Client: The target is a cyclophilin-like domain-containing protein from Pseudomonadota, possibly just one domain of it.

Its sequence: MKLLTAAAAITTCLLMSGNVMAQNIQIKVDGKAYAGGLNGNDAAKDFAAKLPLKLKFEDFGSTERISYLPKSLNLGSAPRSCDPQKGDITYYIPWGNLAVFVRDFRPSDNLVPLGKLSPEALKAIQESGSKDVEISLVK

The starting nanobody: EVQLVESGGGLVQAGESLRLSCAASGSIAGYRVLGWYRQPPGKQREGVAAIARNGVIQYAESVKGRFAISKANAKNTVYLQMNSLRPEDTAVYYCKVYLRGRDYWGQGTQVTVSS

The predicted pose of the binder on its target:
């Protein structure tokens, strides 16, 4: 049943089928806000509980923008591997960093899927250099 | 305070090897992440290899299989062995450590690879 996602600004606990994002987030760079979403796994919930965060990203190779989190995420039952795609927000367990993929990457162990950025949010992070990127919950 | 001094850069021909060293002023055993970054001409600085305190290593895809990062805790030194160098590896190479939410950078060492 597709009941009304017109309340994009409204937090709703409606059951959703498929790969619907469980928590909307805002990415802010240079005062402009962009959209993203977190999935519902335990690691994504723990990440959401640590927001808001002000983070600086750096390039690692040509495939990802990374930022080290102040504290490790509690993973619970979250998957410990994924097949990253362009726009994915992930968490790399051994280093404790977010990894935002700017292109598809090979299936990877120790990589926890957290969510996905809108194309505009991804571009903003790609172009942010070392500027502050603010990540916050959308209420 | 962390001070880092890189050495081992230079001019080499494509296909040759170089070994970079990064001497830290203090114990490196507690650093969360130690790594090598490079800034090619006209481009942003990018991470190429890093090793975490727990020993887990990652490489950028463009250098995987050709570069090897290692550390010697007893010498407070991080190394980058660079084999099969290509002109696109030309860059200033920086050592970086990440500790307690802060980055500490060395001064950089130039690596130039001629064809």
């Amino acid at each position: 049943m597709k009941l009304l996602t017109a309340a994009a600004a409204i937090t709703t606990c409606l059951l959703m089928s498929g790969n619907v994002m469980a928590q909307n987030i805002q990415i802010k760079v240079d005062g402009k806000a962009y959209a993203g979403g977190l999935n519902g796994n335990d690691a994504a919930k723990d990440f959401a509980a640590k927001l808001p965060l002000k983070l600086k990203f750096e390039d690692f190779g040509s495939t990802e923008r990374i930022s080290y989190l102040p504290k490790s995420l509690n993973l619970g039952s979250a998957p410990r591997s994924c097949d990253p795609q362009k726009g994915d927000i992930t968490y790399y367990i051994p280093w404790g960093n977010l990894a935002v993929f700017v292109r598809d990457f090979r299936p990877s162990d120790n990589l926890v899927p957290l969510g996905k950025l809108s194309p505009e949010a991804l571009k903003a992070i790609q172009e942010s250099g070392s500027k502050d990127v603010e990540i916050s919950l959308v209420k | 305070e962390v001070q880092l001094v890189e050495s081992g850069g230079g001019l080499v021909q494509a296909g040759e090897s170089l070994r970079l060293s990064c001497a830290a002023s203090g114990s490196i055993a507690g650093y969360r992440v130690l790594g090598w970054y490079r800034q090619p001409p006209g481009k942003q600085r990018e991470g190429v290899a890093a090793i975490a305190r727990n020993g887990v290593i990652q490489y950028a895809e463009s250098v995987k299989g050709r570069f090897a990062i290692s550390k010697a805790n007893a010498k407070n030194t991080v190394y980058l062995q660079m084999n099969s160098l290509r002109p696109e590896d030309t860059a200033v190479y920086y050592c970086k450590v990440y500790l307690r939410g802060r980055d500490y950078w060395g001064q950089g060492t130039q690596v130039t690879v001629s064809s």

Where is the site?

Consultant: It spans the target's strand residues Glu58, Phe60, Glu64, Tyr68, Tyr92 and Gly96, helical Pro94 and Trp95, and loop residues including Leu69, Pro70, Phe105 and Arg106. Numbering is sequential along each chain, not by an antibody scheme. Every structure and effect here is computed, not measured.

Client: The nanobody's Arg32 in CDR1 hydrogen-bonds to the target backbone at Leu69, Trp95 and Gly96, and Asn54 in CDR2 does so at Pro94. Asp103 in CDR3 sits near target Glu58. Is p.Arg32Met/p.Asn54His/p.Asp103His an upgrade?

Consultant: No, a large predicted downgrade, with no reliable placement. Methionine cannot reproduce arginine's hydrogen bonds, but three simultaneous swaps leave the cause open.

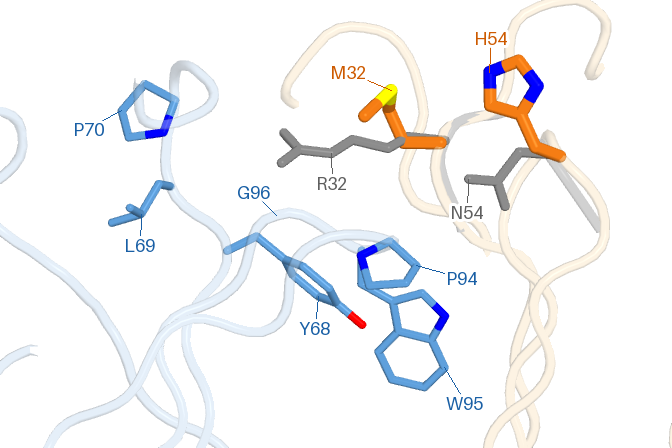
Swaps p.Arg32Met/p.Asn54His overlaid on the earlier pose near Leu69, Pro94, Trp95 and Gly96, with old side chains gray, new ones orange and target residues blue. In every panel, a dashed line is a polar contact in that particular model; the text follows the consensus of the predictions, so the two can differ.

Client: In CDR2, Val56 rests on target Pro94 and makes a backbone hydrogen bond with Trp95. Gln58 lies against Phe60, Tyr92 and Trp95, hydrogen-bonding to Tyr92. Would p.Val56Ile/p.Gln58Phe be a gain or a loss?

Consultant: A large predicted loss, leaving the pose uncertain. Position 58 may need a polar tip, though either swap could be responsible.

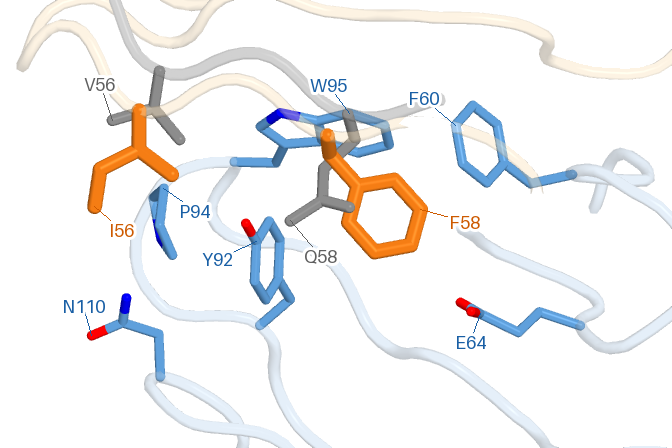
Swaps p.Val56Ile/p.Gln58Phe beside target Phe60, Tyr92, Pro94 and Trp95.

Client: Arg53 in CDR2 has no lasting contact, unlike Gln58 among those aromatics. Should I expect p.Arg53Asn/p.Gln58Arg to leave binding intact, or change it?

Consultant: Expect a large change for the better, making this the current lead. Arg58 keeps the aromatic packing and trades the Tyr92 hydrogen bond for a salt bridge with target Glu64. That plausibly explains it, since Asn53 also lacks steady contacts, but the swaps aren't separated.

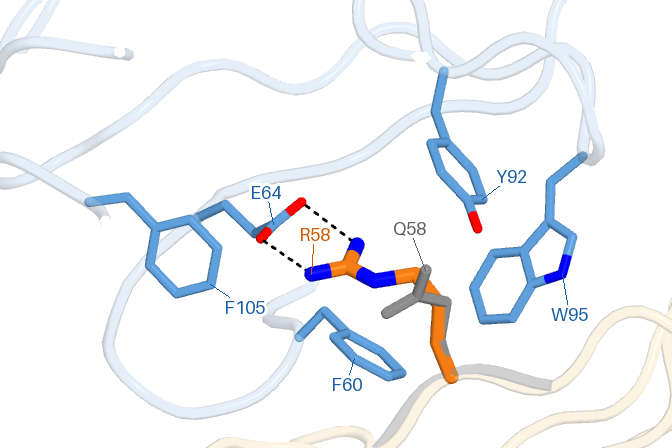
Swap p.Gln58Arg among target Phe60, Glu64, Tyr92 and Trp95.

Client: Arg32 holds three target backbone positions. Does p.Arg32Val alone sacrifice binding strength?

Consultant: Yes, predicted strength falls sharply. Val32 only grazes Trp95, and new packing there by the nanobody's Val33 doesn't compensate. Valine probably lacks the reach and hydrogen-bond donors needed.

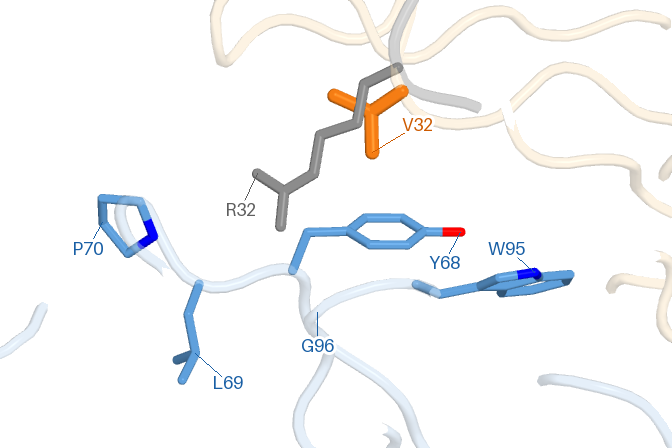
Swap p.Arg32Val near target Leu69, Trp95 and Gly96.

Client: Besides Arg32 and its backbone bonds, there is Tyr59 in CDR2, brushing target Phe60. Is p.Arg32Tyr/p.Tyr59Ile an upgrade?

Consultant: No, a large predicted downgrade, and the pose moves. Tyr32 finds no stable partner, while Ile59 still brushes Phe60. Losing arginine is the likelier cause.

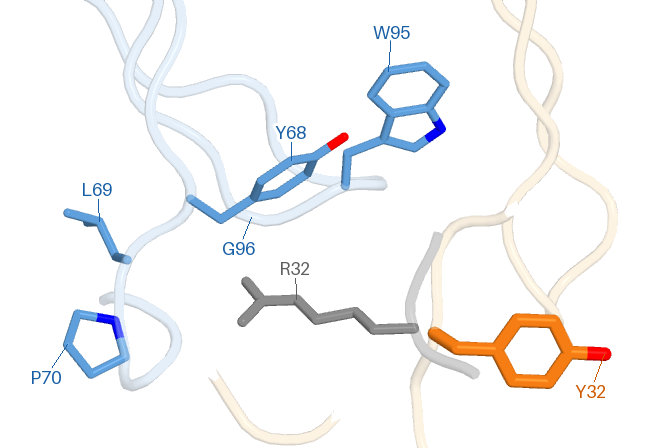
Swap p.Arg32Tyr near target Leu69, Trp95 and Gly96.

Client: Ala52 in CDR2 sits against target Trp95. Would p.Ala52Thr be a gain or a loss?

Consultant: A large predicted loss. Thr52 still meets Trp95, but the nanobody's Asn54 loses its bond to Pro94. The branched side chain may nudge the loop out of place.

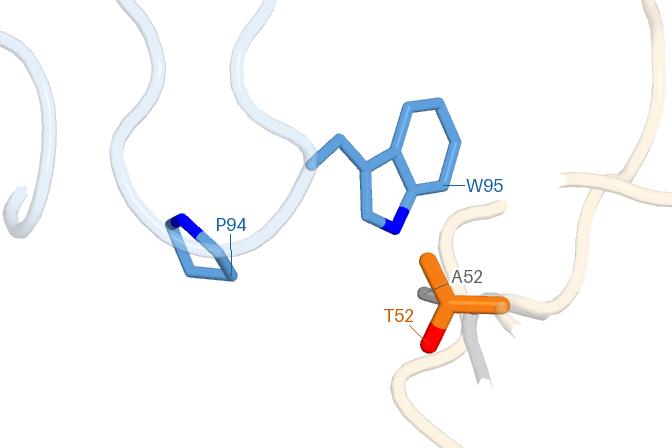
Swap p.Ala52Thr beside target Pro94 and Trp95.

Client: Arg58 has its aromatic packing and Glu64 bridge, and Tyr59 skims Phe60. Should I expect p.Arg58Ile/p.Tyr59Arg to change binding?

Consultant: Yes, much for the worse, with no dependable pose predicted. An arginine next door apparently cannot stand in for Arg58.

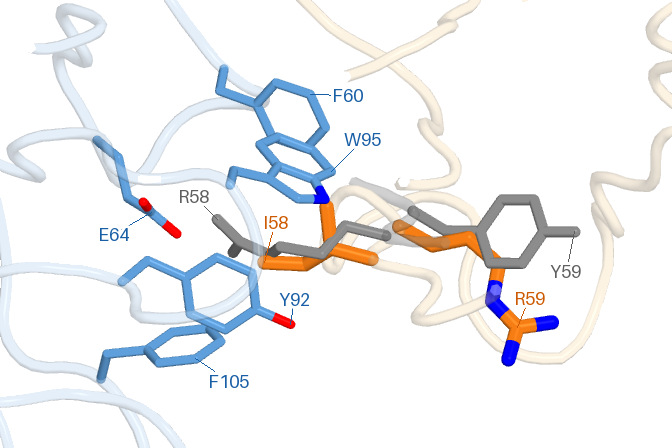
Swaps p.Arg58Ile/p.Tyr59Arg near target Phe60, Glu64, Tyr92 and Trp95.

Client: Does p.Arg58Leu, altering only the residue that holds those aromatics and Glu64, sacrifice strength?

Consultant: Yes, heavily in the prediction, and the placement is again uncertain. This round isolates position 58: hydrophobic packing alone seems insufficient beside the target's acidic Glu64.

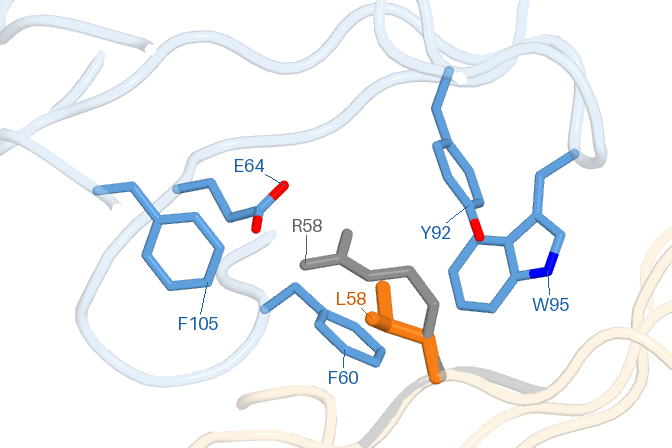
Swap p.Arg58Leu among target Phe60, Glu64, Tyr92 and Trp95.

Client: Gly101 in CDR3 makes no steady contact. Is p.Gly101Leu an upgrade?

Consultant: Yes, a predicted upgrade, and it becomes the current lead. Leu101 lightly touches target Pro70. That nonpolar contact may help, but is too faint to explain much.

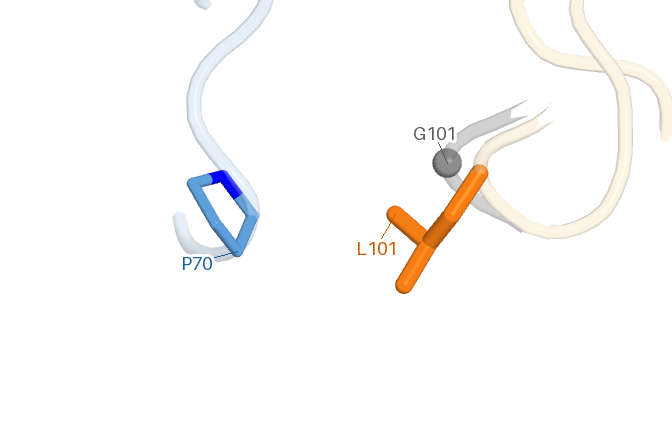
Swap p.Gly101Leu beside target Pro70.

Client: Leu34 in CDR1 has no regular partner, Ala52 meets target Trp95, and Tyr98 in CDR3 lies on target Tyr68. Would p.Leu34Ile/p.Ala52Gly/p.Tyr98Phe be a gain or a loss?

Consultant: A predicted gain, so all three join the current lead. Ile34 still has no partner, Gly52 just grazes Trp95, and Phe98 stays on Tyr68. The contacts don't explain the gain or single out a swap.

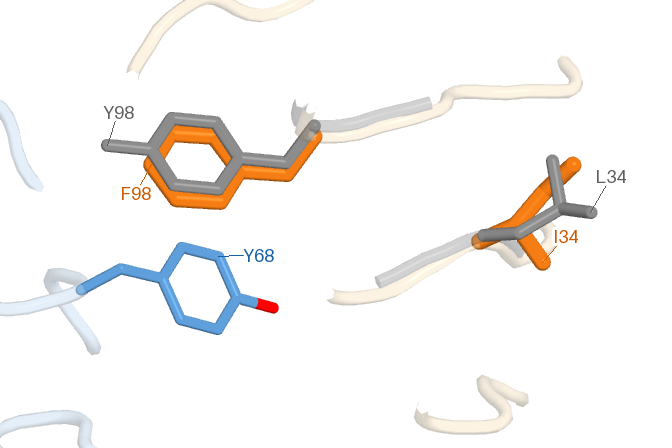
Swaps p.Leu34Ile/p.Tyr98Phe, with target Tyr68.

Client: Tyr59 only skims target Phe60. Should I expect p.Tyr59Leu to leave binding intact?

Consultant: Yes, predicted binding is about the same, and the current lead stays. Leu59 skims Phe60 too, suggesting the ring contributes little.

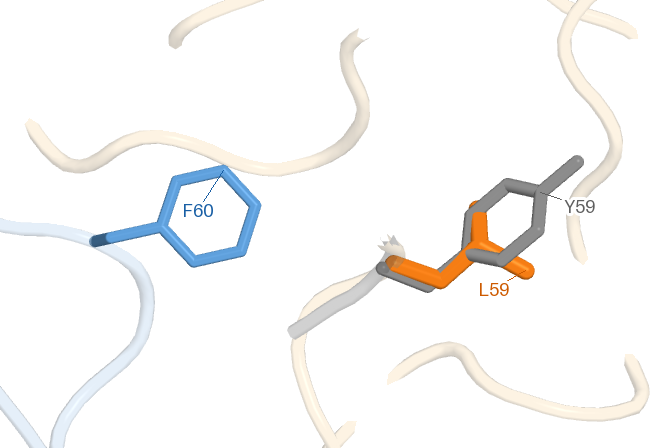
Swap p.Tyr59Leu beside target Phe60.

Client: Val56 engages target Pro94 and Trp95, and Phe98 rests on Tyr68. Does p.Val56Trp/p.Phe98Arg sacrifice strength?

Consultant: Yes, predicted strength drops. Both replacements keep those contacts, and Arg32 adds packing on Tyr68, so the contacts offer no clear explanation.

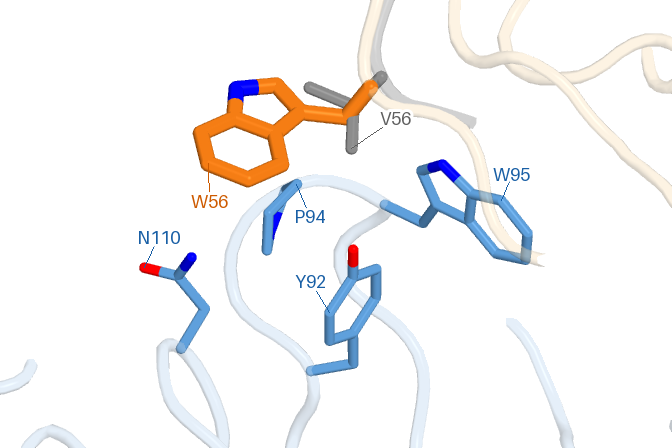
Swap p.Val56Trp near target Tyr92, Pro94 and Trp95.

Client: Arg32 bonds to the target backbone, Val33 now lies against Tyr68 and Trp95, and Tyr59 brushes Phe60. Is p.Arg32Met/p.Val33Leu/p.Tyr59Asp an upgrade?

Consultant: No, a large predicted downgrade. Leu33 and Asp59 keep their predecessors' contacts, but Met32 holds nothing steadily. That again suggests the missing arginine.

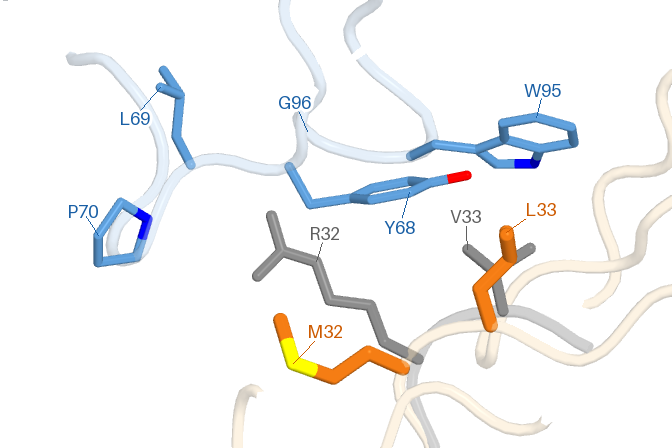
Swaps p.Arg32Met/p.Val33Leu near target Tyr68, Leu69, Trp95 and Gly96.

Client: Ala50 in CDR2 nestles against target Trp95. Would p.Ala50Trp be a gain or a loss?

Consultant: A large predicted loss, without a trustworthy pose. An indole ring probably cannot fit where a methyl group sits.

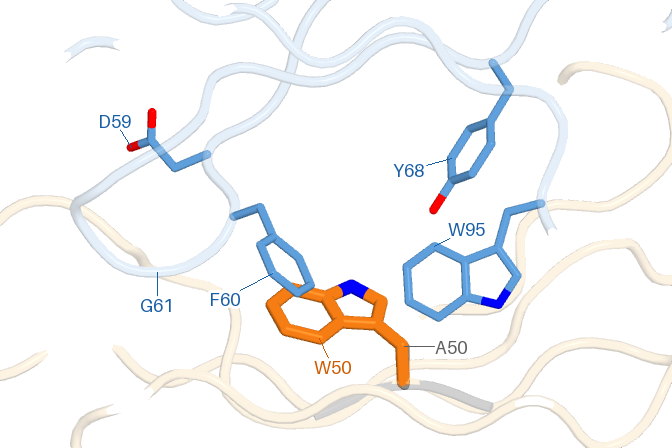
Swap p.Ala50Trp near target Phe60, Tyr68 and Trp95.

Client: Asn54 bonds to target Pro94's backbone, Val56 engages Pro94 and Trp95, and Phe98 covers Tyr68. Should I expect p.Asn54Asp/p.Val56Ile/p.Phe98Leu to change binding?

Consultant: Expect a change for the worse. Asp54, lacking a side-chain donor, merely grazes Pro94, and Ile56 keeps its packing but loses the Trp95 bond. Leu98 stays on Tyr68. Extra packing by Arg32 on Tyr68 and Leu101 on Pro70 seemingly cannot offset the lost bonds.

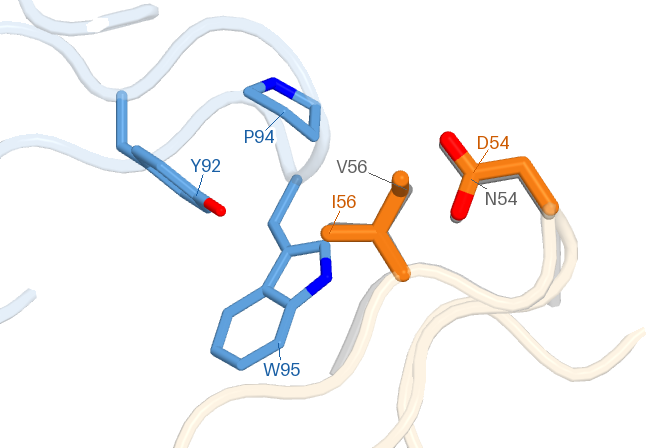
Swaps p.Asn54Asp/p.Val56Ile near target Tyr92, Pro94 and Trp95.

Client: Asp103 sits near target Glu58, acid beside acid. Does p.Asp103Ser sacrifice strength?

Consultant: No, predicted strength is roughly preserved, and the current lead stays. Ser103 has no steady contact, and Arg32 loses its bonds to Trp95 and Gly96. Relieved repulsion and lost bonds may cancel.

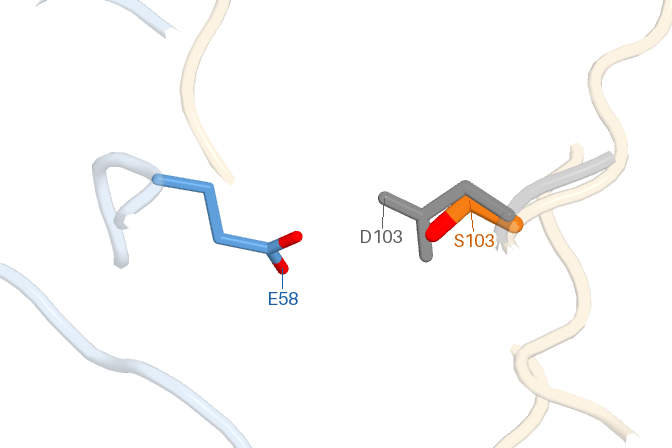
Swap p.Asp103Ser near target Glu58.

Client: Gly52 grazes target Trp95, Arg58 holds the aromatics and Glu64, and Phe98 lies on Tyr68. Is p.Gly52Trp/p.Arg58Phe/p.Phe98Tyr an upgrade?

Consultant: No, a large predicted downgrade with no credible placement. Tyr98 was tolerated earlier, so crowding at 52 or losing Arg58 is more suspect.

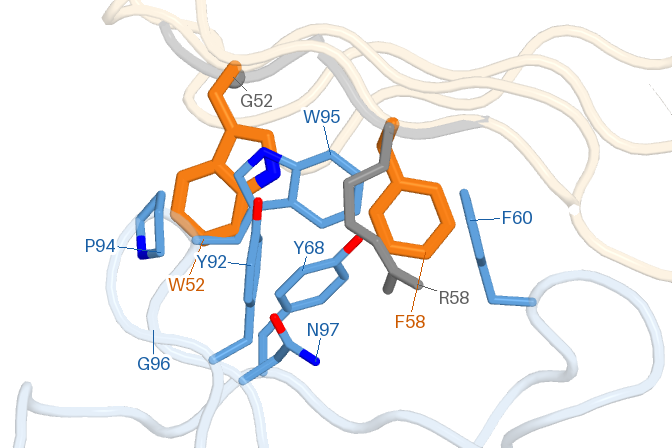
Swaps p.Gly52Trp/p.Arg58Phe overlaid on the earlier pose near target Phe60, Tyr92, Pro94 and Trp95.

Client: Which design is best overall?

Consultant: The one carrying p.Leu34Ile/p.Ala52Gly/p.Arg53Asn/p.Gln58Arg/p.Tyr98Phe/p.Gly101Leu. It is predicted to bind far better than the start, with a confidently modelled interface.

Its sequence: EVQLVESGGGLVQAGESLRLSCAASGSIAGYRVIGWYRQPPGKQREGVAAIGNNGVIRYAESVKGRFAISKANAKNTVYLQMNSLRPEDTAVYYCKVFLRLRDYWGQGTQVTVSS

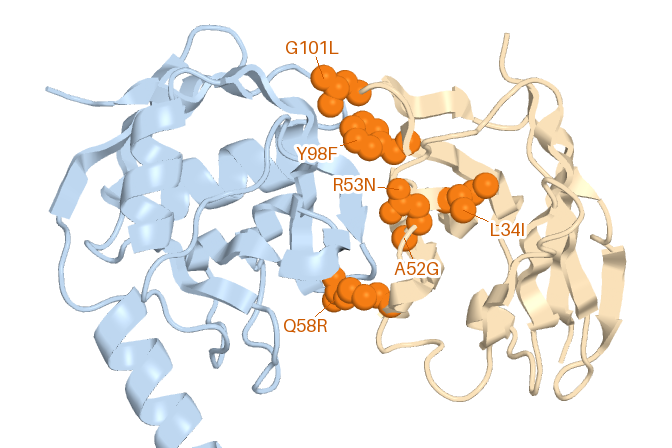
The final complex, target pale blue and nanobody pale orange, with side chains that differ from the start as orange spheres.

Client: What does this target want from a binder?

Consultant: The predictions favor two arginines: Arg32 donating hydrogen bonds to the target backbone, and Arg58 lying against Phe60, Tyr92 and Trp95 while pairing with Glu64. They favor small side chains at 50 and 52 beside target Trp95, and leucine over glycine at 101. With less certainty, they support Asn54 and Val56 at target Pro94, and Phe98 on Tyr68.

The modelled interface also uses nanobody residues never swapped: Tyr37 and Lys96 engage target Glu58, Gly47 bonds backbone to backbone with Asp59 and Gly61, and Glu61 pairs with Arg106. Positions 59 and 103 each tolerate a swap, so their contacts look less important. The predictions argue against hydrophobic replacements for either arginine and against added bulk at 50 or 52.